The target is the EIIB domain of the MurNAc-GlcNAc-specific PTS component EIIBC from Staphylococcus haemolyticus, part of a system that couples sugar uptake to phosphorylation. The site combines helices near both ends of the domain with adjoining loops and a little strand.

Target sequence: QQLAHHILDAVGGIDNVDNIIHCMTRVRLKINNETQVDYPKLKNIEGVLGVIQDERLQIVVGPGTVNEVSAEMVKLSGVQLGE

Starting antibody Fv: VH: EVTLKESGPALVKPTQTLTLTCTFSGFSRSTKGMSFGWIRQPPGKALEWLANINHKDNKFYNPSLKNRLTISKDTSKNQVVLTMTNMDPVDTATYYCARRSISGFDVWGQGTMVTVSS VL: DIQMTQSPSSLSASVGDRVTITCLASEDINAYLAWYQQKPGKAPKLLIYAADNLESGVPSRFSGSGSGTDYTLTISSLQPEDFATYYCQQYYFFLSTFGGGTKVEIK

Nothing here is measured in a lab: both the structures and the outcomes are computer predictions. Numbering is sequential along each chain. Antibody residues carry a VH or VL label, and unlabeled residues belong to the target.

### Candidate 1

VH Asn58Trp/Ile102Arg changes a peripheral CDR-H2 residue and the CDR-H3 isoleucine resting against His5, Leu8, Ile14 and Leu76. Predicted affinity turns out far lower than for the starting design. No reliable pose emerges, but a charge on that largely hydrophobic patch is a plausible culprit.

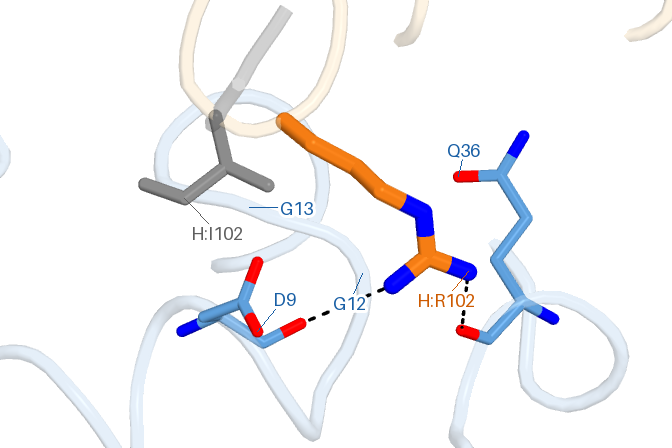
VH Ile102Arg with target Asp9, Gly12, Gly13 and Gln36, the old binder overlaid on the new pose (old side chain gray, new orange, target blue). Here and below, any dashes link polar atoms that lie close in one sampled model; the discussion ignores those that don't recur across predictions.

### Candidate 2

VL Phe94Met replaces a CDR-L3 residue that lies against Ser77 and Gly78 and bonds backbone to backbone with Lys75. Versus the start, it is predicted to bind about equally well. Methionine keeps the packing without the hydrogen bond, so the ring seems dispensable.

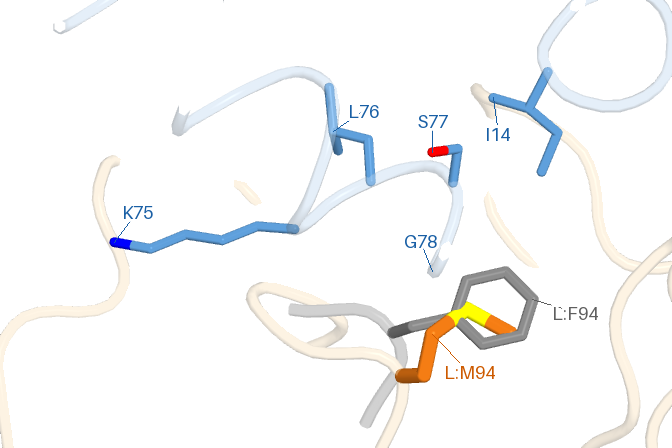
VL Phe94Met with target Ile14 and Lys75 through Gly78.

### Candidate 3

VH His55Ala comes with VL Tyr32Phe. The histidine hydrogen-bonds to the Ile14 and Val17 backbones, the tyrosine to Glu72 and the His5 backbone. As modeled, the pair appears to impair binding severely. The pose is uncertain, and losing either side chain's polar groups could be responsible.

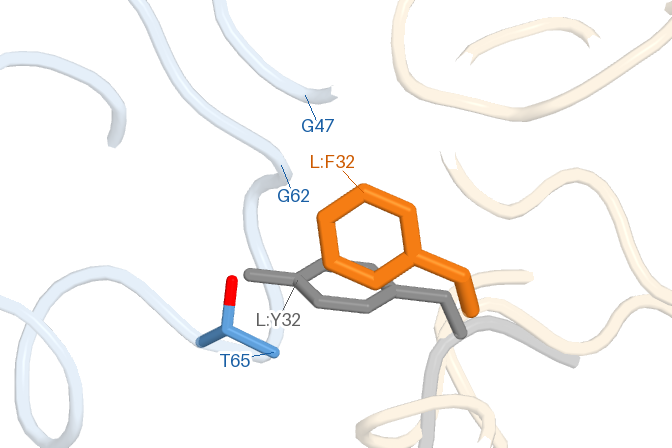
VL Tyr32Phe with target Gly47, Gly62 and Thr65, the old binder overlaid on the new pose.

### Candidate 4

VH Arg100Ile replaces a hydrogen-bond partner of the Leu76 backbone, while VL Ala50Leu enlarges a residue grazing Gln2 and His5. Computed affinity comes out far lower. Without a dependable pose, I can't distinguish a lost bond from crowding by the leucine.

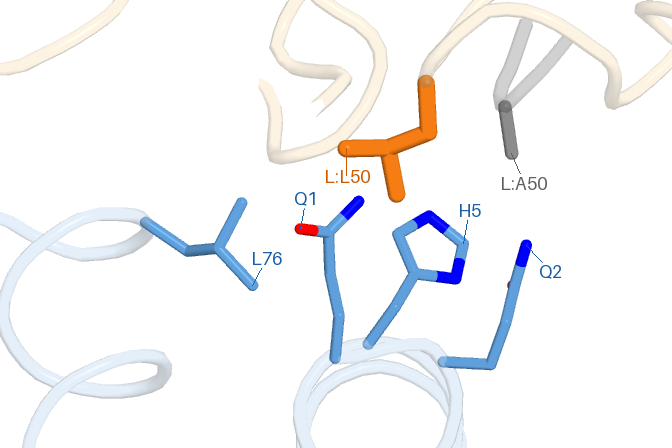
VL Ala50Leu with target Gln1, Gln2, His5 and Leu76.

### Candidate 5

VH Met34Arg/Asn58Gln alters marginal contacts, the first with Asp15 and the second with Gly78 through Gln80. Against the start, this is expected to bind worse. The glutamine stays peripheral, and the arginine forms a salt bridge with Asp15. However, VH Ser35 loses its backbone bond to that aspartate, so the bridge may displace a better interaction.

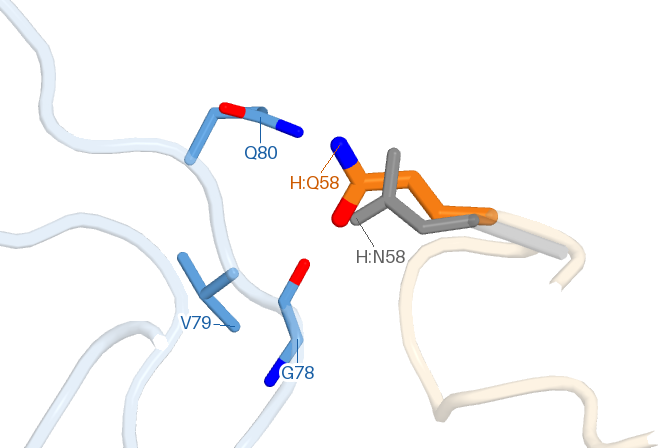
VH Asn58Gln with target Gly78, Val79 and Gln80.

### Candidate 6

VH His55Asn/Asn58Arg changes the histidine bonded to Ile14 and Val17 and the asparagine skimming Gly78 through Gln80. In the model, binding appears essentially unaffected. VH Asn55 bonds to the Asp15 and Val17 backbones, suggesting that another polar residue can stand in. The arginine reaches the Gly78 backbone and Gln80, while VH Phe60 loses Gly78.

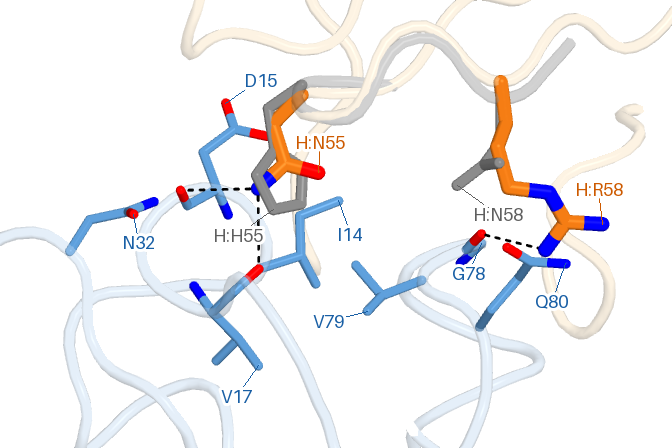
VH His55Asn/Asn58Arg with target Ile14, Asp15, Val17, Gly78 and Gln80.

### Candidate 7

VL Asn30Ser shortens a CDR-L1 residue that hydrogen-bonds to Glu72 and, through its backbone, to Gln2. Predicted affinity is about unchanged. Serine makes neither bond, so they seem expendable in this background.

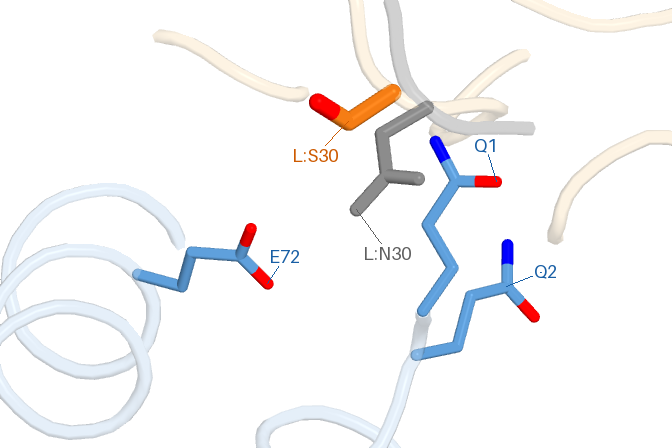
VL Asn30Ser with target Gln1, Gln2 and Glu72.

### Candidate 8

VH Met34Arg/Ile102Trp changes the methionine near Asp15 and the isoleucine on the Leu8 and Ile14 patch. Relative to the start, it is predicted to bind far worse. No trustworthy pose results. Tryptophan may be too bulky for the patch, though the arginine also features in the weaker candidate 5.

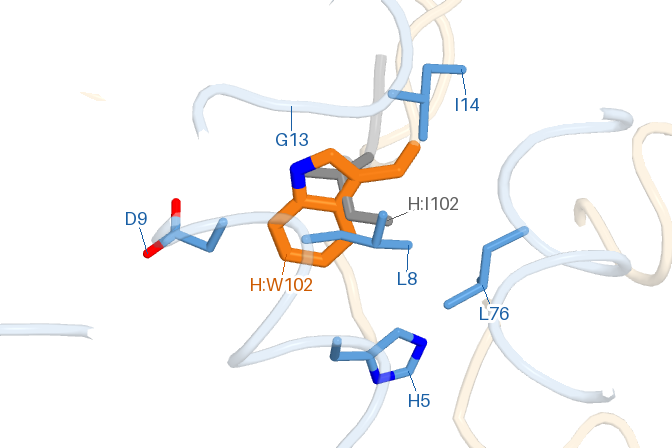
VH Ile102Trp with target His5, Leu8, Ile14 and Leu76.

### Candidate 9

VH Phe60Leu removes a CDR-H2 ring lying on Gly78. The modeled mutation appears to leave binding much as it was. Leucine finds no lasting contact and other contacts shift, suggesting that this ring is not essential.

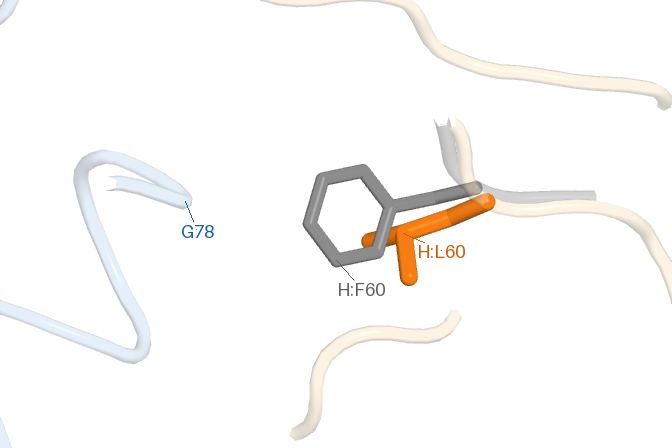
VH Phe60Leu with target Gly78.

### Candidate 10

VL Ala50Ser/Phe94Tyr adds hydroxyls to the alanine near Gln2 and His5 and the ring on Ser77 and Gly78. Computed affinity stays about level. Serine remains marginal and tyrosine has no stable contact, again implying that VL position 94 contributes little.

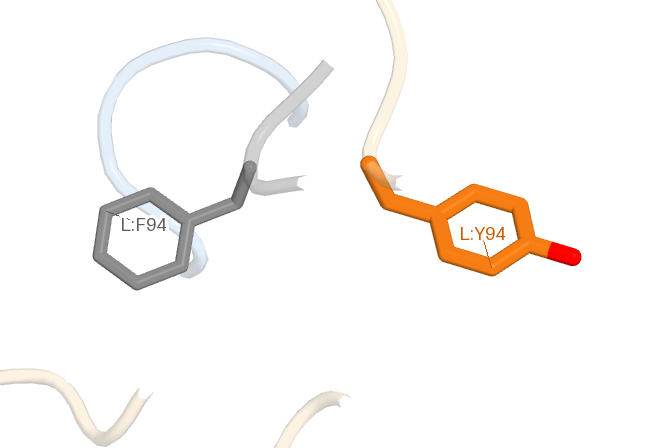
VL Phe94Tyr, the old binder overlaid on the new pose, with no target residue close enough to draw.

### Candidate 11

VH Ile102Leu reshapes the side chain touching His5, Leu8, Ile14 and Leu76. Versus the start, it is predicted to bind better. Leucine keeps His5, Leu8 and Ile14 and trades Leu76 for Asp9. Size and hydrophobicity hardly change, so moving the branch outward probably improves the fit. This becomes the best design so far.

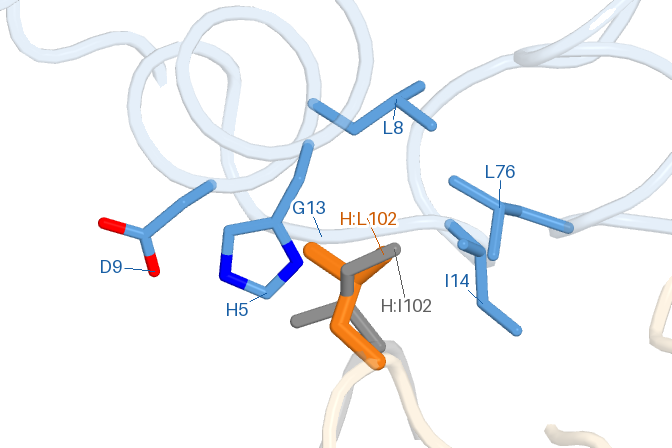
VH Ile102Leu with target His5, Leu8, Asp9, Ile14 and Leu76.

### Candidate 12

VH Lys56Asn replaces a lysine leaning on Asp18, and VL Tyr32Pro removes a ring that touches His5 and Leu76 and bonds to Glu72. As modeled, they appear to impair binding relative to candidate 11. Asparagine bonds to the Asp18 backbone, but proline retains only Leu76. The missing tyrosine is a likely cost, although it isn't tested alone.

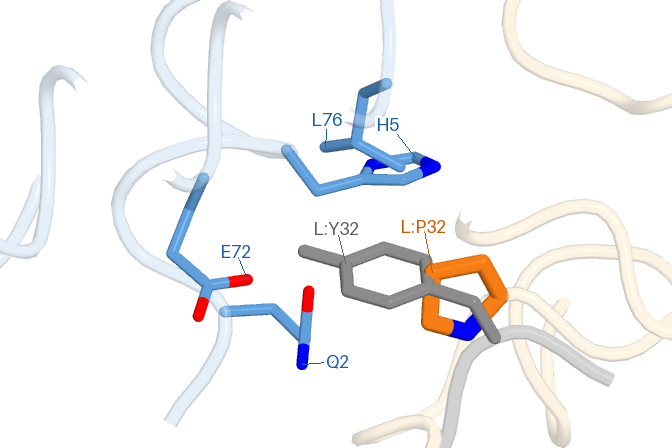
VL Tyr32Pro with target Gln2, His5, Glu72 and Leu76.

### Candidate 13

VH Gly33Arg adds a side chain where CDR-H1 scarcely reaches Asp15, and VL Phe94Met replaces the ring on Ser77 and Gly78. Predicted affinity turns out slightly higher than for candidate 11. Arginine forms a salt bridge with Asp18, bonds to the Asp15 backbone and touches Asn32, while methionine keeps Gly78. Since the methionine alone is neutral in candidate 2, charge pairing is the likelier source. Both mutations carry forward.

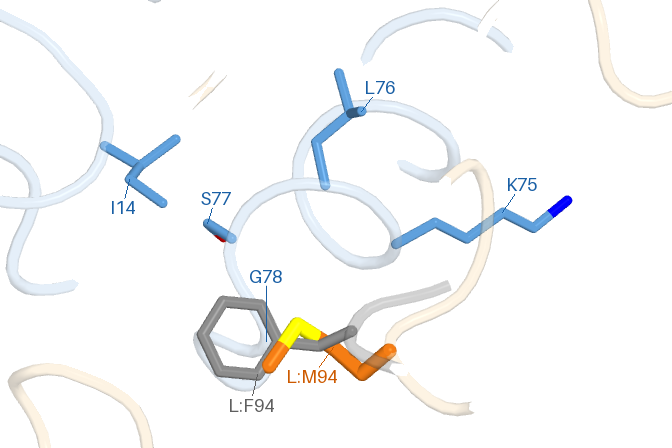
VL Phe94Met with target Ile14 and Lys75 through Gly78.

### Candidate 14

VH Arg33Gly/Lys56Arg removes the arginine bridging to Asp18 and replaces the lysine touching that same aspartate. Versus the best design so far, it is expected to bind about equally well. Glycine makes little contact, but VH Arg56 lies against Asp18 and bonds to its backbone, perhaps compensating. Neither mutation is kept.

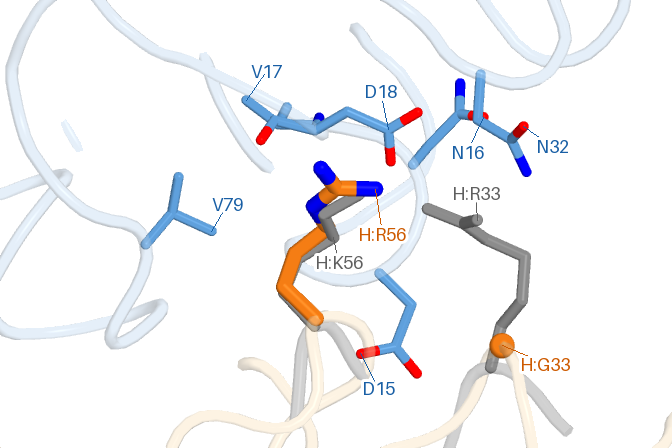
VH Arg33Gly/Lys56Arg with target Asp15, Asp18, Asn32 and Val79.

### Candidate 15

VH Lys56Asn and VL Asn30Ser change the lysine on Asp18 and the asparagine bonded to Gln2 and Glu72. The modeled combination appears to weaken binding. VH Asn56 bonds to the Asp18 backbone, but serine hardly engages, and neighboring VL Ala31 and VL Tyr32 lose their hydrogen bonds. CDR-L1 may be loosening, though the serine alone is tolerated in candidate 7 and VH Asn56 could share the blame.

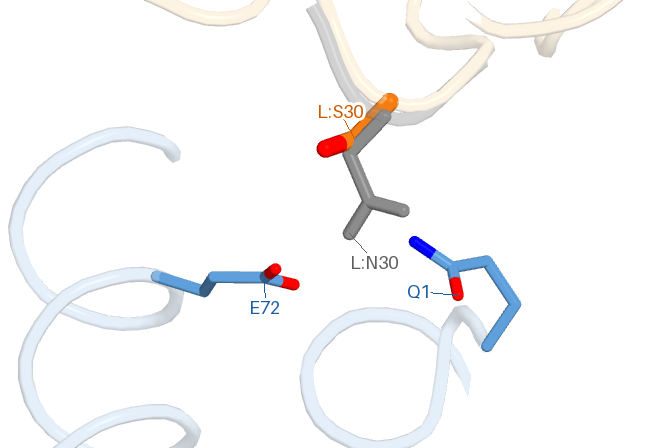
VL Asn30Ser with target Gln1 and Glu72.

### Candidate 16

VH Lys56Gln and VL Phe93Ile replace side chains resting on Asp18 and Lys75, respectively. Computed affinity comes out slightly higher than for candidate 13. Glutamine keeps the Asp18 contact, bonds to its backbone and reaches Val79, while isoleucine still touches Lys75. The long amide may be what helps, but neither mutation is isolated. Both are kept.

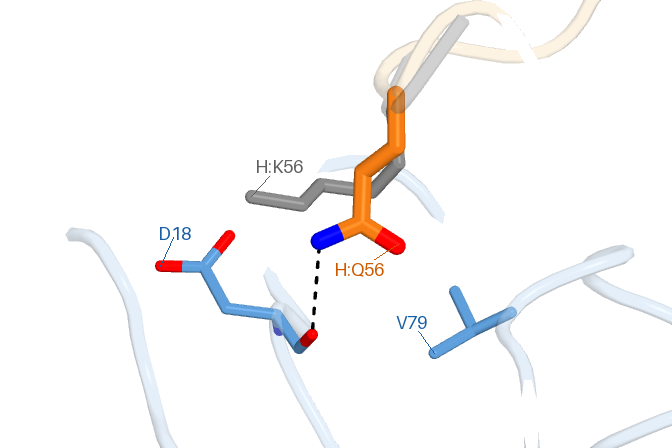
VH Lys56Gln with target Asp18 and Val79.

### Candidate 17

VH Asn58Arg lengthens the residue brushing Gly78 through Gln80. Against candidate 16, it is predicted to bind about as well. Arginine bonds to the Gly78 backbone and touches Gln80, but VH Gln56 loses its packing against Asp18 and VL Tyr32 its bond to His5. These changes may cancel, and the mutation is dropped.

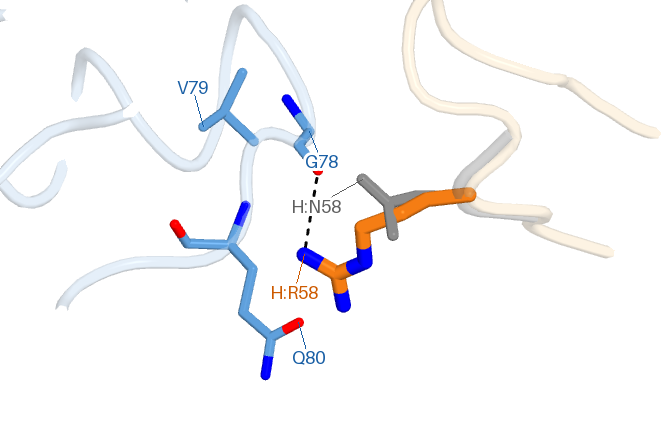
VH Asn58Arg with target Gly78, Val79 and Gln80.

### Candidate 18

VH Gln56Tyr replaces the amide engaging Asp18 and Val79, and VL Tyr92Gln removes a ring lying against Glu72 and Lys75 and bonded to the latter. In the model, this appears to impair binding. VH Tyr56 keeps only packing against Asp18, and VL Gln92 scarcely reaches the target. Either loss could explain the decline.

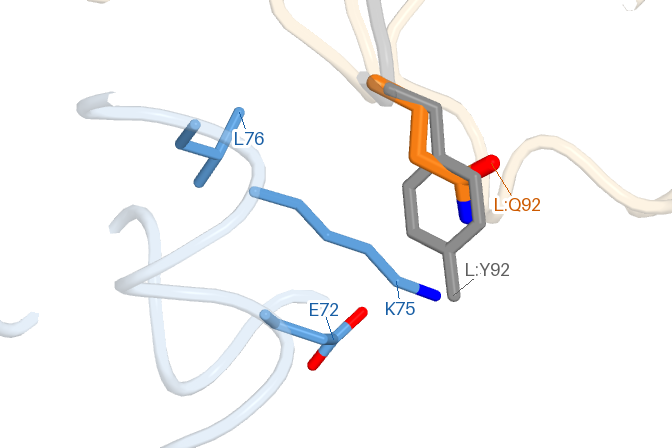
VL Tyr92Gln with target Glu72, Lys75 and Leu76.

### Candidate 19

VL Ala50Asn/Ile93Glu changes the alanine grazing Gln2 and the isoleucine on Lys75. Predicted affinity turns out slightly higher than for candidate 16. Asparagine settles against Gln2 and hydrogen-bonds to His5, and VH Leu102 regains His5 and Leu76. Glutamate forms no salt bridge with Lys75, so the contacts point toward the asparagine without isolating its effect. Both mutations are kept.

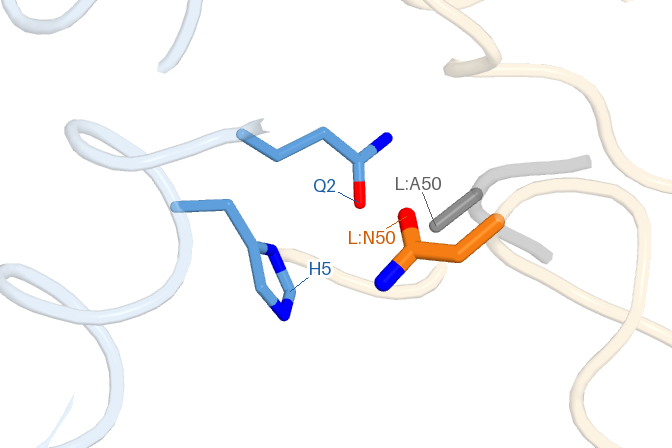
VL Ala50Asn with target Gln2 and His5.

### The resulting design

Candidate 19 is the best overall, combining VH Gly33Arg/Lys56Gln/Ile102Leu with VL Ala50Asn/Phe93Glu/Phe94Met. Its mostly small steps add up to far better predicted binding than the start.

Final sequence: VH: EVTLKESGPALVKPTQTLTLTCTFSGFSRSTKRMSFGWIRQPPGKALEWLANINHQDNKFYNPSLKNRLTISKDTSKNQVVLTMTNMDPVDTATYYCARRSLSGFDVWGQGTMVTVSS VL: DIQMTQSPSSLSASVGDRVTITCLASEDINAYLAWYQQKPGKAPKLLIYNADNLESGVPSRFSGSGSGTDYTLTISSLQPEDFATYYCQQYYEMLSTFGGGTKVEIK

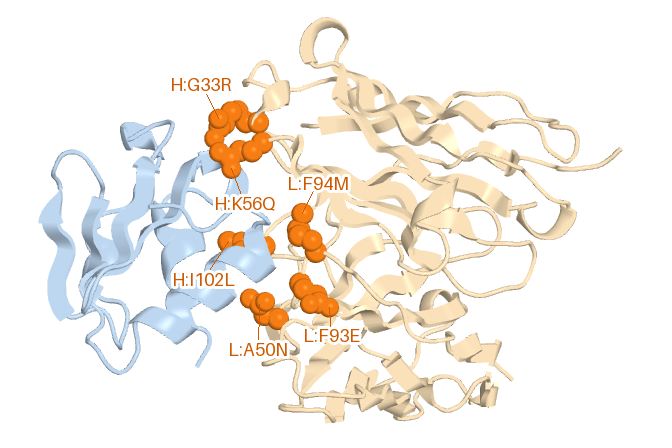
The whole final complex, target pale blue and binder pale orange, with side chains that differ from the start as orange spheres.

### What this target wants

The predictions favor a medium-sized aliphatic residue at VH 102, on the patch formed by His5, Leu8, Ile14 and Leu76. Leucine there is the only gain traced to a single mutation, while pairs containing arginine or tryptophan at that position fare far worse.

Around that patch, they favor polar side chains that reach exposed target backbone: histidine or possibly asparagine at VH 55, glutamine at VH 56 and arginine at VH 100. The acidic stretch around Asp15 and Asp18 appears to suit arginine at VH 33, or perhaps VH 56. Across the interface, the favored design keeps tyrosines at VL 32 and VL 92 against the helix carrying Glu72, with asparagine at VL 50 bonding to His5.

VH 60 and VL 94 tolerate the substitutions tried, and extra contacts from VH 58 bring no predicted gain. On evidence from paired mutations only, avoid arginine at VH 34, asparagine at VH 56, replacing either of those VL tyrosines, and stripping the hydrogen-bonding groups from VH 55 or VH 100.